Scientist: A tryptophan on a helix stands out in this site, next to a strand and a group of basic residues. The target is [ribosomal protein bS18]-alanine N-acetyltransferase from Desulfobacter sp.: MSNDNARNYAVRHHSPAKSKDIIGYICYRVFSDKMHILKVAVALEWRGKGIASWLINACLKRTVKIGVGAAFLEVRCSSISAVKLYLKLGFDIVEKRKNYYLNPKEDASVMTRTLKEES

The starting binder is a nanobody, numbered sequentially along its chain: DVQLVESGGGLVNPGGSLRLSCAASGRTISTSSMGWFRQAPGKEREFVVAINAGGLYIDAVSLEGRFTISRDNAKNTVYLQINSLRPEDTAVYYCASRVSRDPLGPVDEFNADYWGQGTLVTVSS

A model of the two together, with the target as the first chain:
Amino acid sequence: MSNDNARNYAVRHHSPAKSKDIIGYICYRVFSDKMHILKVAVALEWRGKGIASWLINACLKRTVKIGVGAAFLEVRCSSISAVKLYLKLGFDIVEKRKNYYLNPKEDASVMTRTLKEES
Amino acid sequence: DVQLVESGGGLVNPGGSLRLSCAASGRTISTSSMGWFRQAPGKEREFVVAINAGGLYIDAVSLEGRFTISRDNAKNTVYLQINSLRPEDTAVYYCASRVSRDPLGPVDEFNADYWGQGTLVTVSS
Repeated sequence: MSNDNARNYAVRHHSPAKSKDIIGYICYRVFSDKMHILKVAVALEWRGKGIASWLINACLKRTVKIGVGAAFLEVRCSSISAVKLYLKLGFDIVEKRKNYYLNPKEDASVMTRTLKEES
Repeated sequence: DVQLVESGGGLVNPGGSLRLSCAASGRTISTSSMGWFRQAPGKEREFVVAINAGGLYIDAVSLEGRFTISRDNAKNTVYLQINSLRPEDTAVYYCASRVSRDPLGPVDEFNADYWGQGTLVTVSS
């Protein structure tokens, strides 16, 4: 396991009662000129405010700067809102992986986006 | 036109604390997303902490909560409080702002509209 390729960013809402609550999170890693998005989560009460889109876009832009040429992820086929988000962000569905997820069993959509710096 | 001027950098011992200031002119900061970034020699500019116009507070998990942004609307100034300073915090610290009407999250290094010139923080033993 290569931990030196992992990256984690958190979004918090600072309130008088709780100064460290995480309301959004992205985890990804970079290897072999590819970015693998491992997890994106936003707390239910904070969804619909553009947090996930902002986190994903910021990370995509950063990885392009270091020469990464593609990003990919897996998502449950039934996760319609997540699939729509990734489509809006320029990912395409390129593969289905049968029974990739368990509990419950479900196929994954594999989604990719080509990343390039145009001069 | 918006100008951002950082100050408060300097030489500091490990374990110490420092407060950086970013004075803004040309636009009120209360309607902007404001953030702090840093760049160590030979490294990419990295996100430290930000607060958006809607009040969301975001930081990098790797910085362990040692960096806190605050703002003073009367002085049109944002601050970065840095606690428990370590040698690896040595960097040029930049203030940035984003003037935006959309509901997107806090300023980042790709969506910032304005940048300051930077202030150097050196942590020595």

Colleague: Its CDR2 pairs backbone to backbone with the target's strand at A10 and R12, while CDR3 meets that tryptophan, W54, and the target's K61, R62 and K65. All structures and outcomes here come from computation, with no assay behind them.

Scientist: Is complex formation favoured or disfavoured by F to S at position 110?

Colleague: Disfavoured, in the prediction. F110 in CDR3 lies against the target's K61, R62 and K65, whose long side chains offer a nonpolar surface. Serine is probably too small to cover it, though this mutant cannot be placed reliably. The starting sequence remains the working design.

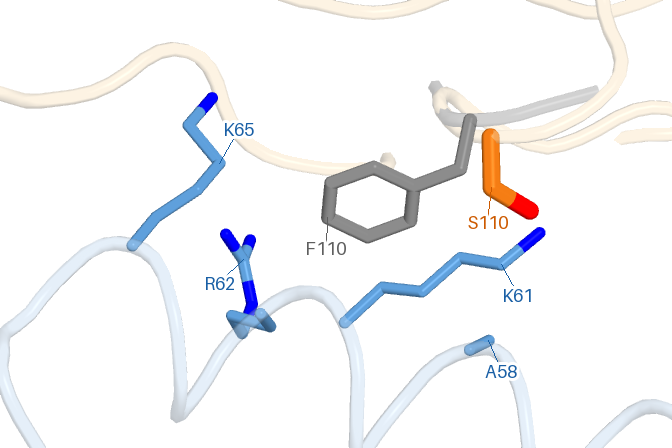
F to S at position 110, overlaid on the earlier pose, with the old side chain gray, the new one orange and target K61, R62 and K65 blue. The close-ups each come from a single predicted structure, whose polar contacts are dashed; only those that persist from model to model count as bonds in the text.

Scientist: Could I to V at position 58, with L to Y at position 104, cost the binder some grip?

Colleague: No, the predicted grip tightens. In CDR2, V58 keeps the target's V11 and W54 but leaves A10. In CDR3, Y104 rests against target K49, which leucine only grazes. A ring along the lysine chain may help, but neither substitution is tested alone. Both enter the working design.

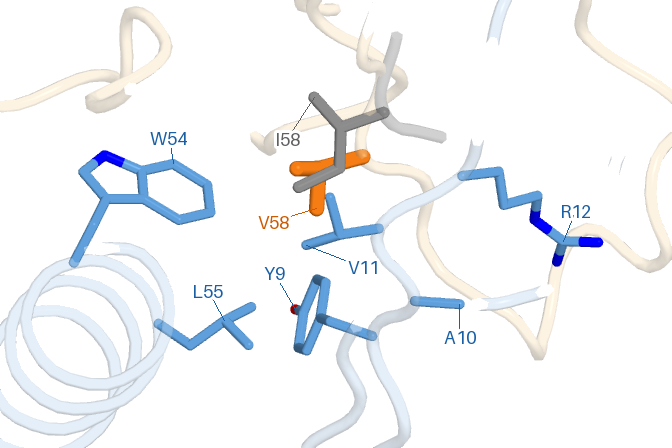
I to V at position 58, near target A10, V11 and W54.

Scientist: What happens to affinity with L to V at position 56?

Colleague: Predicted affinity falls. L56 in CDR2 sits among the target's V11, H13, I23 and W46. The shorter valine reaches only I23 and W46, probably underfilling this largely hydrophobic pocket. Leucine stays.

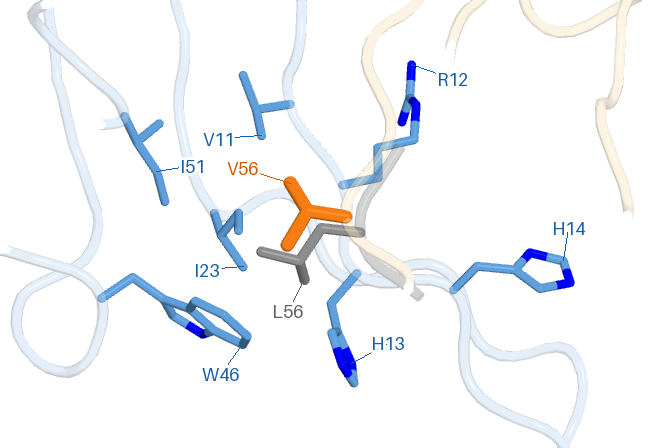
L to V at position 56, among target V11, H13, I23 and W46.

Scientist: Does P to F at position 106 favour or disfavour binding?

Colleague: It strongly favours predicted binding. Like proline, this CDR3 phenylalanine touches target W54 and hydrogen-bonds to it through the backbone, but it also reaches target V11. The ring plausibly fills hydrophobic space between helix and strand. Binder F47 also gains contact with target W54, and binder Y104 with target W46. F106 joins the working design.

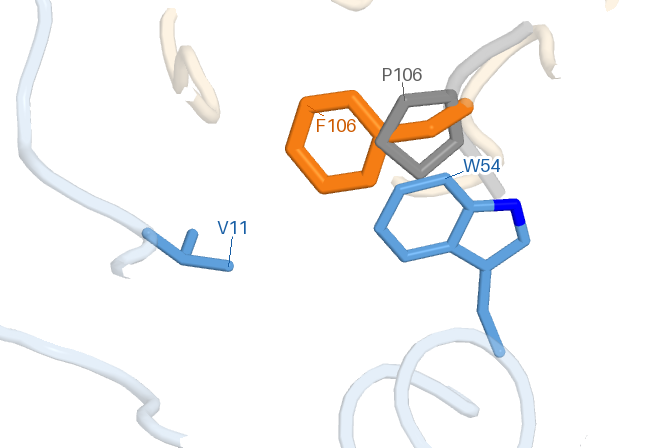
P to F at position 106, beside target V11 and W54.

Scientist: With F106 present, is complex formation favoured or disfavoured by L to V at position 56?

Colleague: Again it is predicted to be disfavoured. Valine loses the target's V11 and H13 as before, so the new ring apparently cannot make up for a shorter side chain here. L56 is kept.

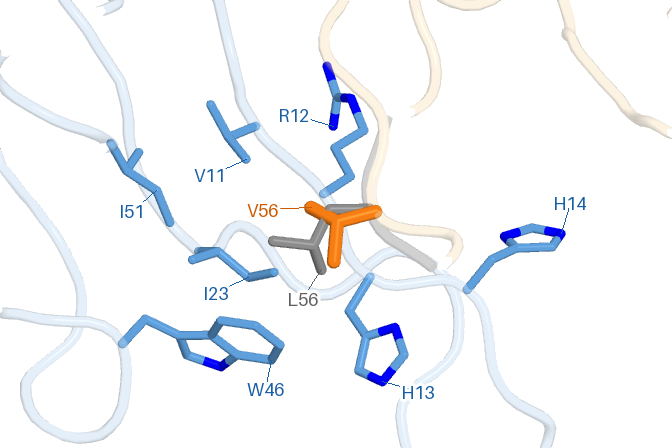
L to V at position 56, with target V11, H13, I23 and W46.

Scientist: Could F to L at position 106, with D to Y at position 108, loosen the grip?

Colleague: Yes, the modelled grip loosens greatly. L106 still touches target W54 but loses its backbone hydrogen bond and its reach to V11. In CDR3, D108 lies against W54 and hydrogen-bonds to it, whereas tyrosine meets the target's A58 and R62 instead. Either disturbance around the tryptophan could be responsible, and neither substitution is kept.

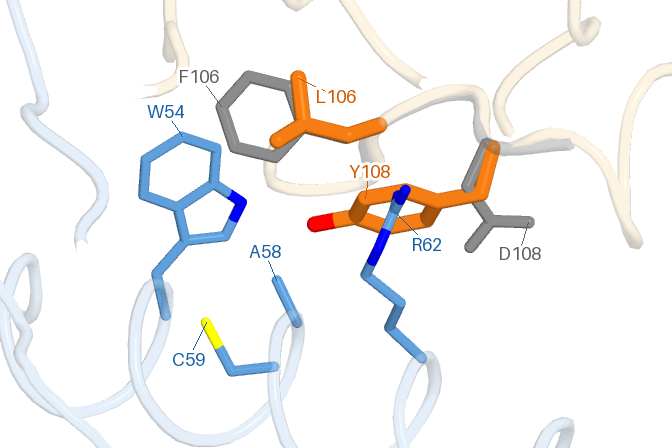
F to L at position 106 and D to Y at position 108, with the old binder overlaid on the new pose near target W54, A58 and R62.

Scientist: What happens to affinity with Y to T at position 57 and G to Y at position 105?

Colleague: Computed affinity rises. In CDR2, T57 preserves the backbone pairing with target R12 and trades tyrosine's packing along R12, H13 and H14 for a hydrogen bond to H14. In CDR3, Y105 leans on target W54, where glycine has no lasting contact. Either gain might outweigh the losses, which include binder G55's backbone bond to target H14. Both substitutions carry forward.

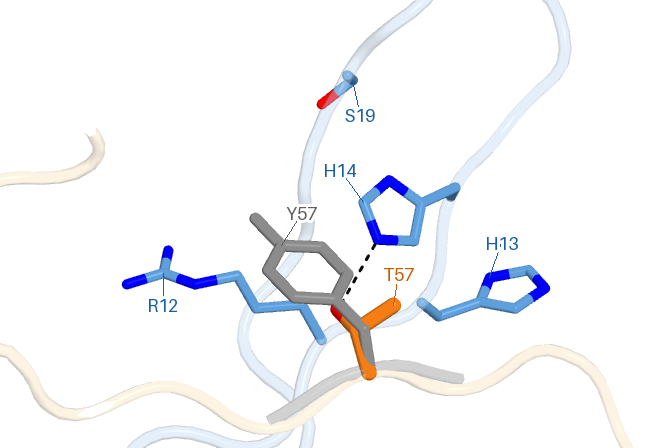
Y to T at position 57, beside target R12, H13 and H14.

Scientist: Tell me whether Y to F at position 104, with F to Y at position 106, favours or disfavours binding.

Colleague: The pair is predicted to disfavour it heavily. F104 keeps the target's W46 and K49, but Y106 loses target V11, and binder D108 comes away from W54. A hydroxyl may be unwelcome in the nonpolar space by V11, although removing the one at position 104 could matter too. The working design is unchanged.

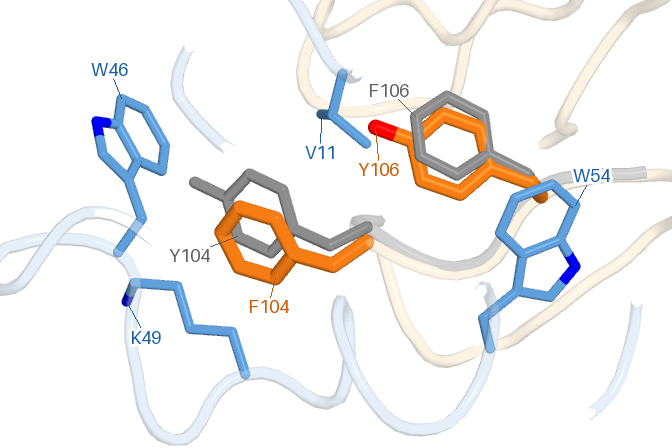
Y to F at position 104 and F to Y at position 106, with target V11, W46, K49 and W54.

Scientist: Is complex formation favoured or disfavoured by D to F at position 108?

Colleague: Disfavoured, as modelled. Phenylalanine spreads over the target's W54, A58 and K61, but cannot make aspartate's hydrogen bond to W54. That suggests the polar bond is worth more here than wider packing. D108 stays.

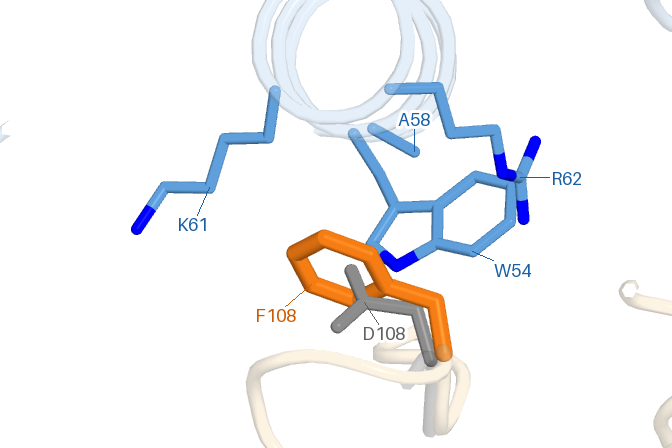
D to F at position 108, near target W54, A58 and K61.

Scientist: Could T to Y at position 57, with E to D at position 109, cost some grip?

Colleague: Yes, the predicted grip loosens sharply. Y57 regains its packing along the strand but gives up threonine's bond to target H14. In CDR3, E109 lies against target R62 and forms a salt bridge with it, while the shorter aspartate pairs with target K65. The binder's E44 loses its own bridge to K65, and its D108 swaps the W54 hydrogen bond for a bridge to R62. This reshuffling may be costly, but its effect cannot be separated from position 57. Neither substitution stays.

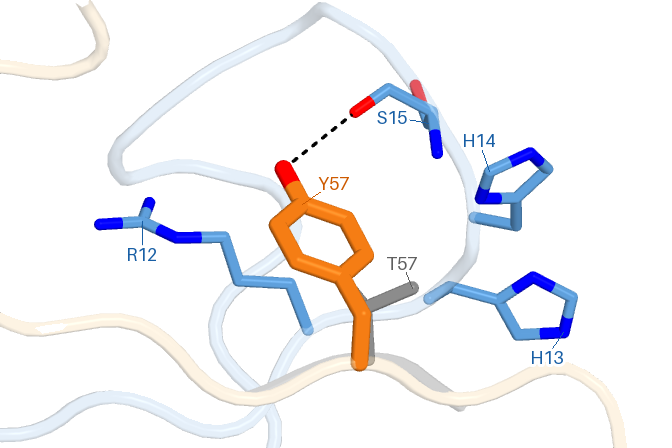
T to Y at position 57, alongside target R12, H13 and H14.

Scientist: How does affinity respond to T to M at position 57 and F to L at position 106?

Colleague: Expected affinity falls steeply. M57 keeps the backbone pairing and touches the target's R12 and H14, but lacks threonine's hydrogen bond. L106 holds target W54 yet misses V11. Binder L56 also loses the target's H13 and I23, and binder Y105 loses W54, so both loops seem less well seated. The mutant is set aside.

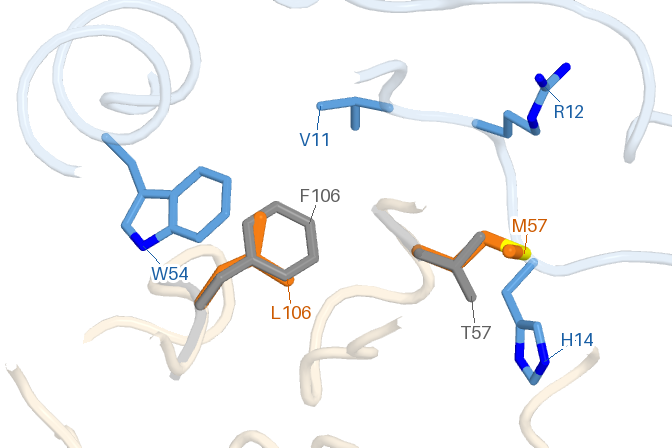
T to M at position 57 and F to L at position 106, with target V11, R12, H14 and W54.

Scientist: Does Y to H at position 104, with E to P at position 109, favour or disfavour binding?

Colleague: It strongly disfavours computed binding. No trustworthy pose emerges, so the new contacts are unknown. Proline cannot reproduce E109's salt bridge to target R62 and may distort the loop, while histidine offers the target's W46 and K49 a smaller, more polar ring. The working design keeps Y104 and E109.

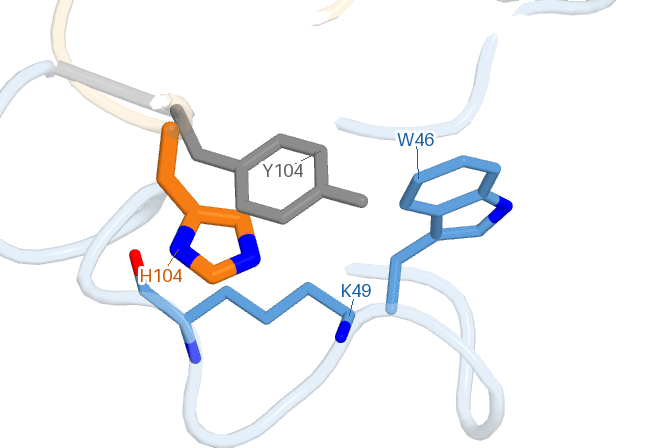
Y to H at position 104, overlaid on the earlier pose beside target W46 and K49.

Scientist: Is complex formation favoured or disfavoured by D to Y at position 102 and Y to V at position 105?

Colleague: Neither; predicted formation is about the same. D102 in CDR3 only brushes target K49, whereas tyrosine lies against it and hydrogen-bonds to its backbone. Meanwhile V105 gives up the contact with target W54. Gain and loss may cancel, or both may be minor. The working design stands.

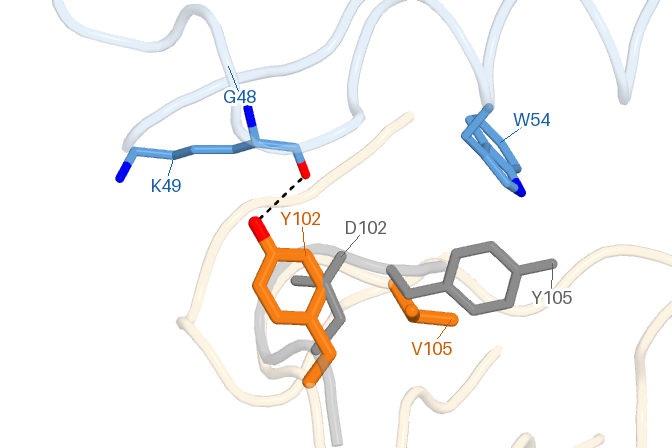
D to Y at position 102 and Y to V at position 105, near target G48, K49 and W54.

Scientist: Could L to K at position 56, with D to S at position 102, weaken the grip?

Colleague: Yes, the modelled grip is much looser. The mutant's placement is too uncertain for contacts to explain why. Putting a charge in leucine's hydrophobic pocket seems the likelier cause, since D102 hardly meets the target, but that is an inference. Both substitutions are dropped.

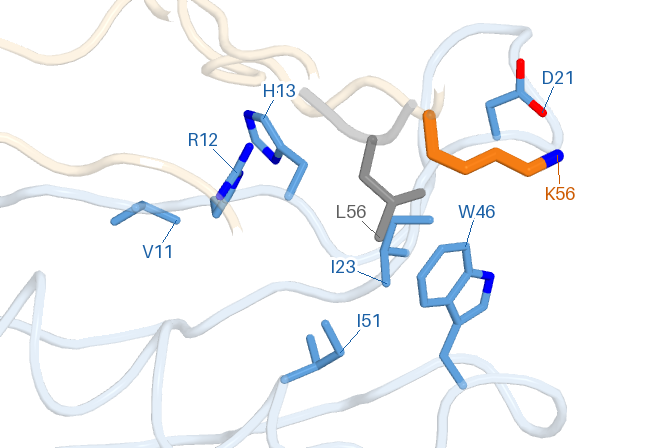
L to K at position 56, among target V11, H13, I23 and W46.

Scientist: What happens to affinity with T to Y at position 57 and V to I at position 58?

Colleague: Predicted affinity drops a long way. Y57 again exchanges the hydrogen bond to target H14 for packing, and I58 adds the target's Y9 and A10 to V11 and W54. Other binder residues gain contacts with H14, so contacts alone explain the drop poorly. The bulkier pair may crowd the strand. T57 and V58 remain.

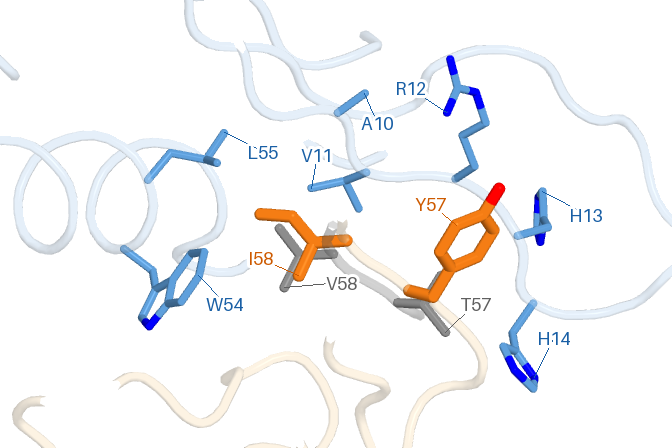
T to Y at position 57 and V to I at position 58, with target A10, V11, R12, H14 and W54.

Scientist: Which design comes out best overall?

Colleague: The working design, predicted to bind far better than the start and with a confidently modelled interface. It carries Y to T at position 57, I to V at 58, L to Y at 104, G to Y at 105 and P to F at 106: DVQLVESGGGLVNPGGSLRLSCAASGRTISTSSMGWFRQAPGKEREFVVAINAGGLTVDAVSLEGRFTISRDNAKNTVYLQINSLRPEDTAVYYCASRVSRDPYYFVDEFNADYWGQGTLVTVSS

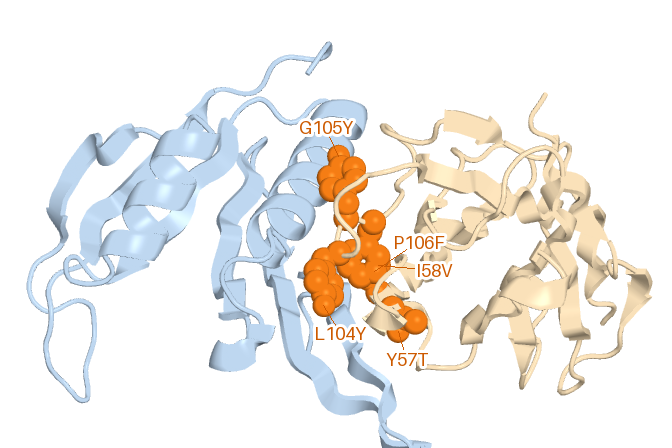
The final complex, with the target pale blue, the binder pale orange and side chains that differ from the start as orange spheres.

Scientist: So what does this target want from a binder?

Colleague: The predictions favour a CDR2 paired with the target's strand, with D59 forming a salt bridge to target R12. They prefer leucine at 56 for the hydrophobic pocket, followed by compact threonine and valine, though those two are only tested in combinations.

In CDR3, the clearest preference is phenylalanine at 106, spanning the target's V11 and W54. Aspartate at 108 hydrogen-bonds to W54, and phenylalanine at 110 covers the basic side chains. With less direct support, tyrosine at 104 suits target W46 and K49, and glutamate at 109 reaches target R62. Positions 102 and 105 appear more tolerant.

The predictions argue against a shorter residue at 56, a ring at 108 or serine at 110. Paired substitutions also caution against a charge at 56, extra bulk at 57 and 58, leucine or tyrosine at 106, and aspartate or proline at 109.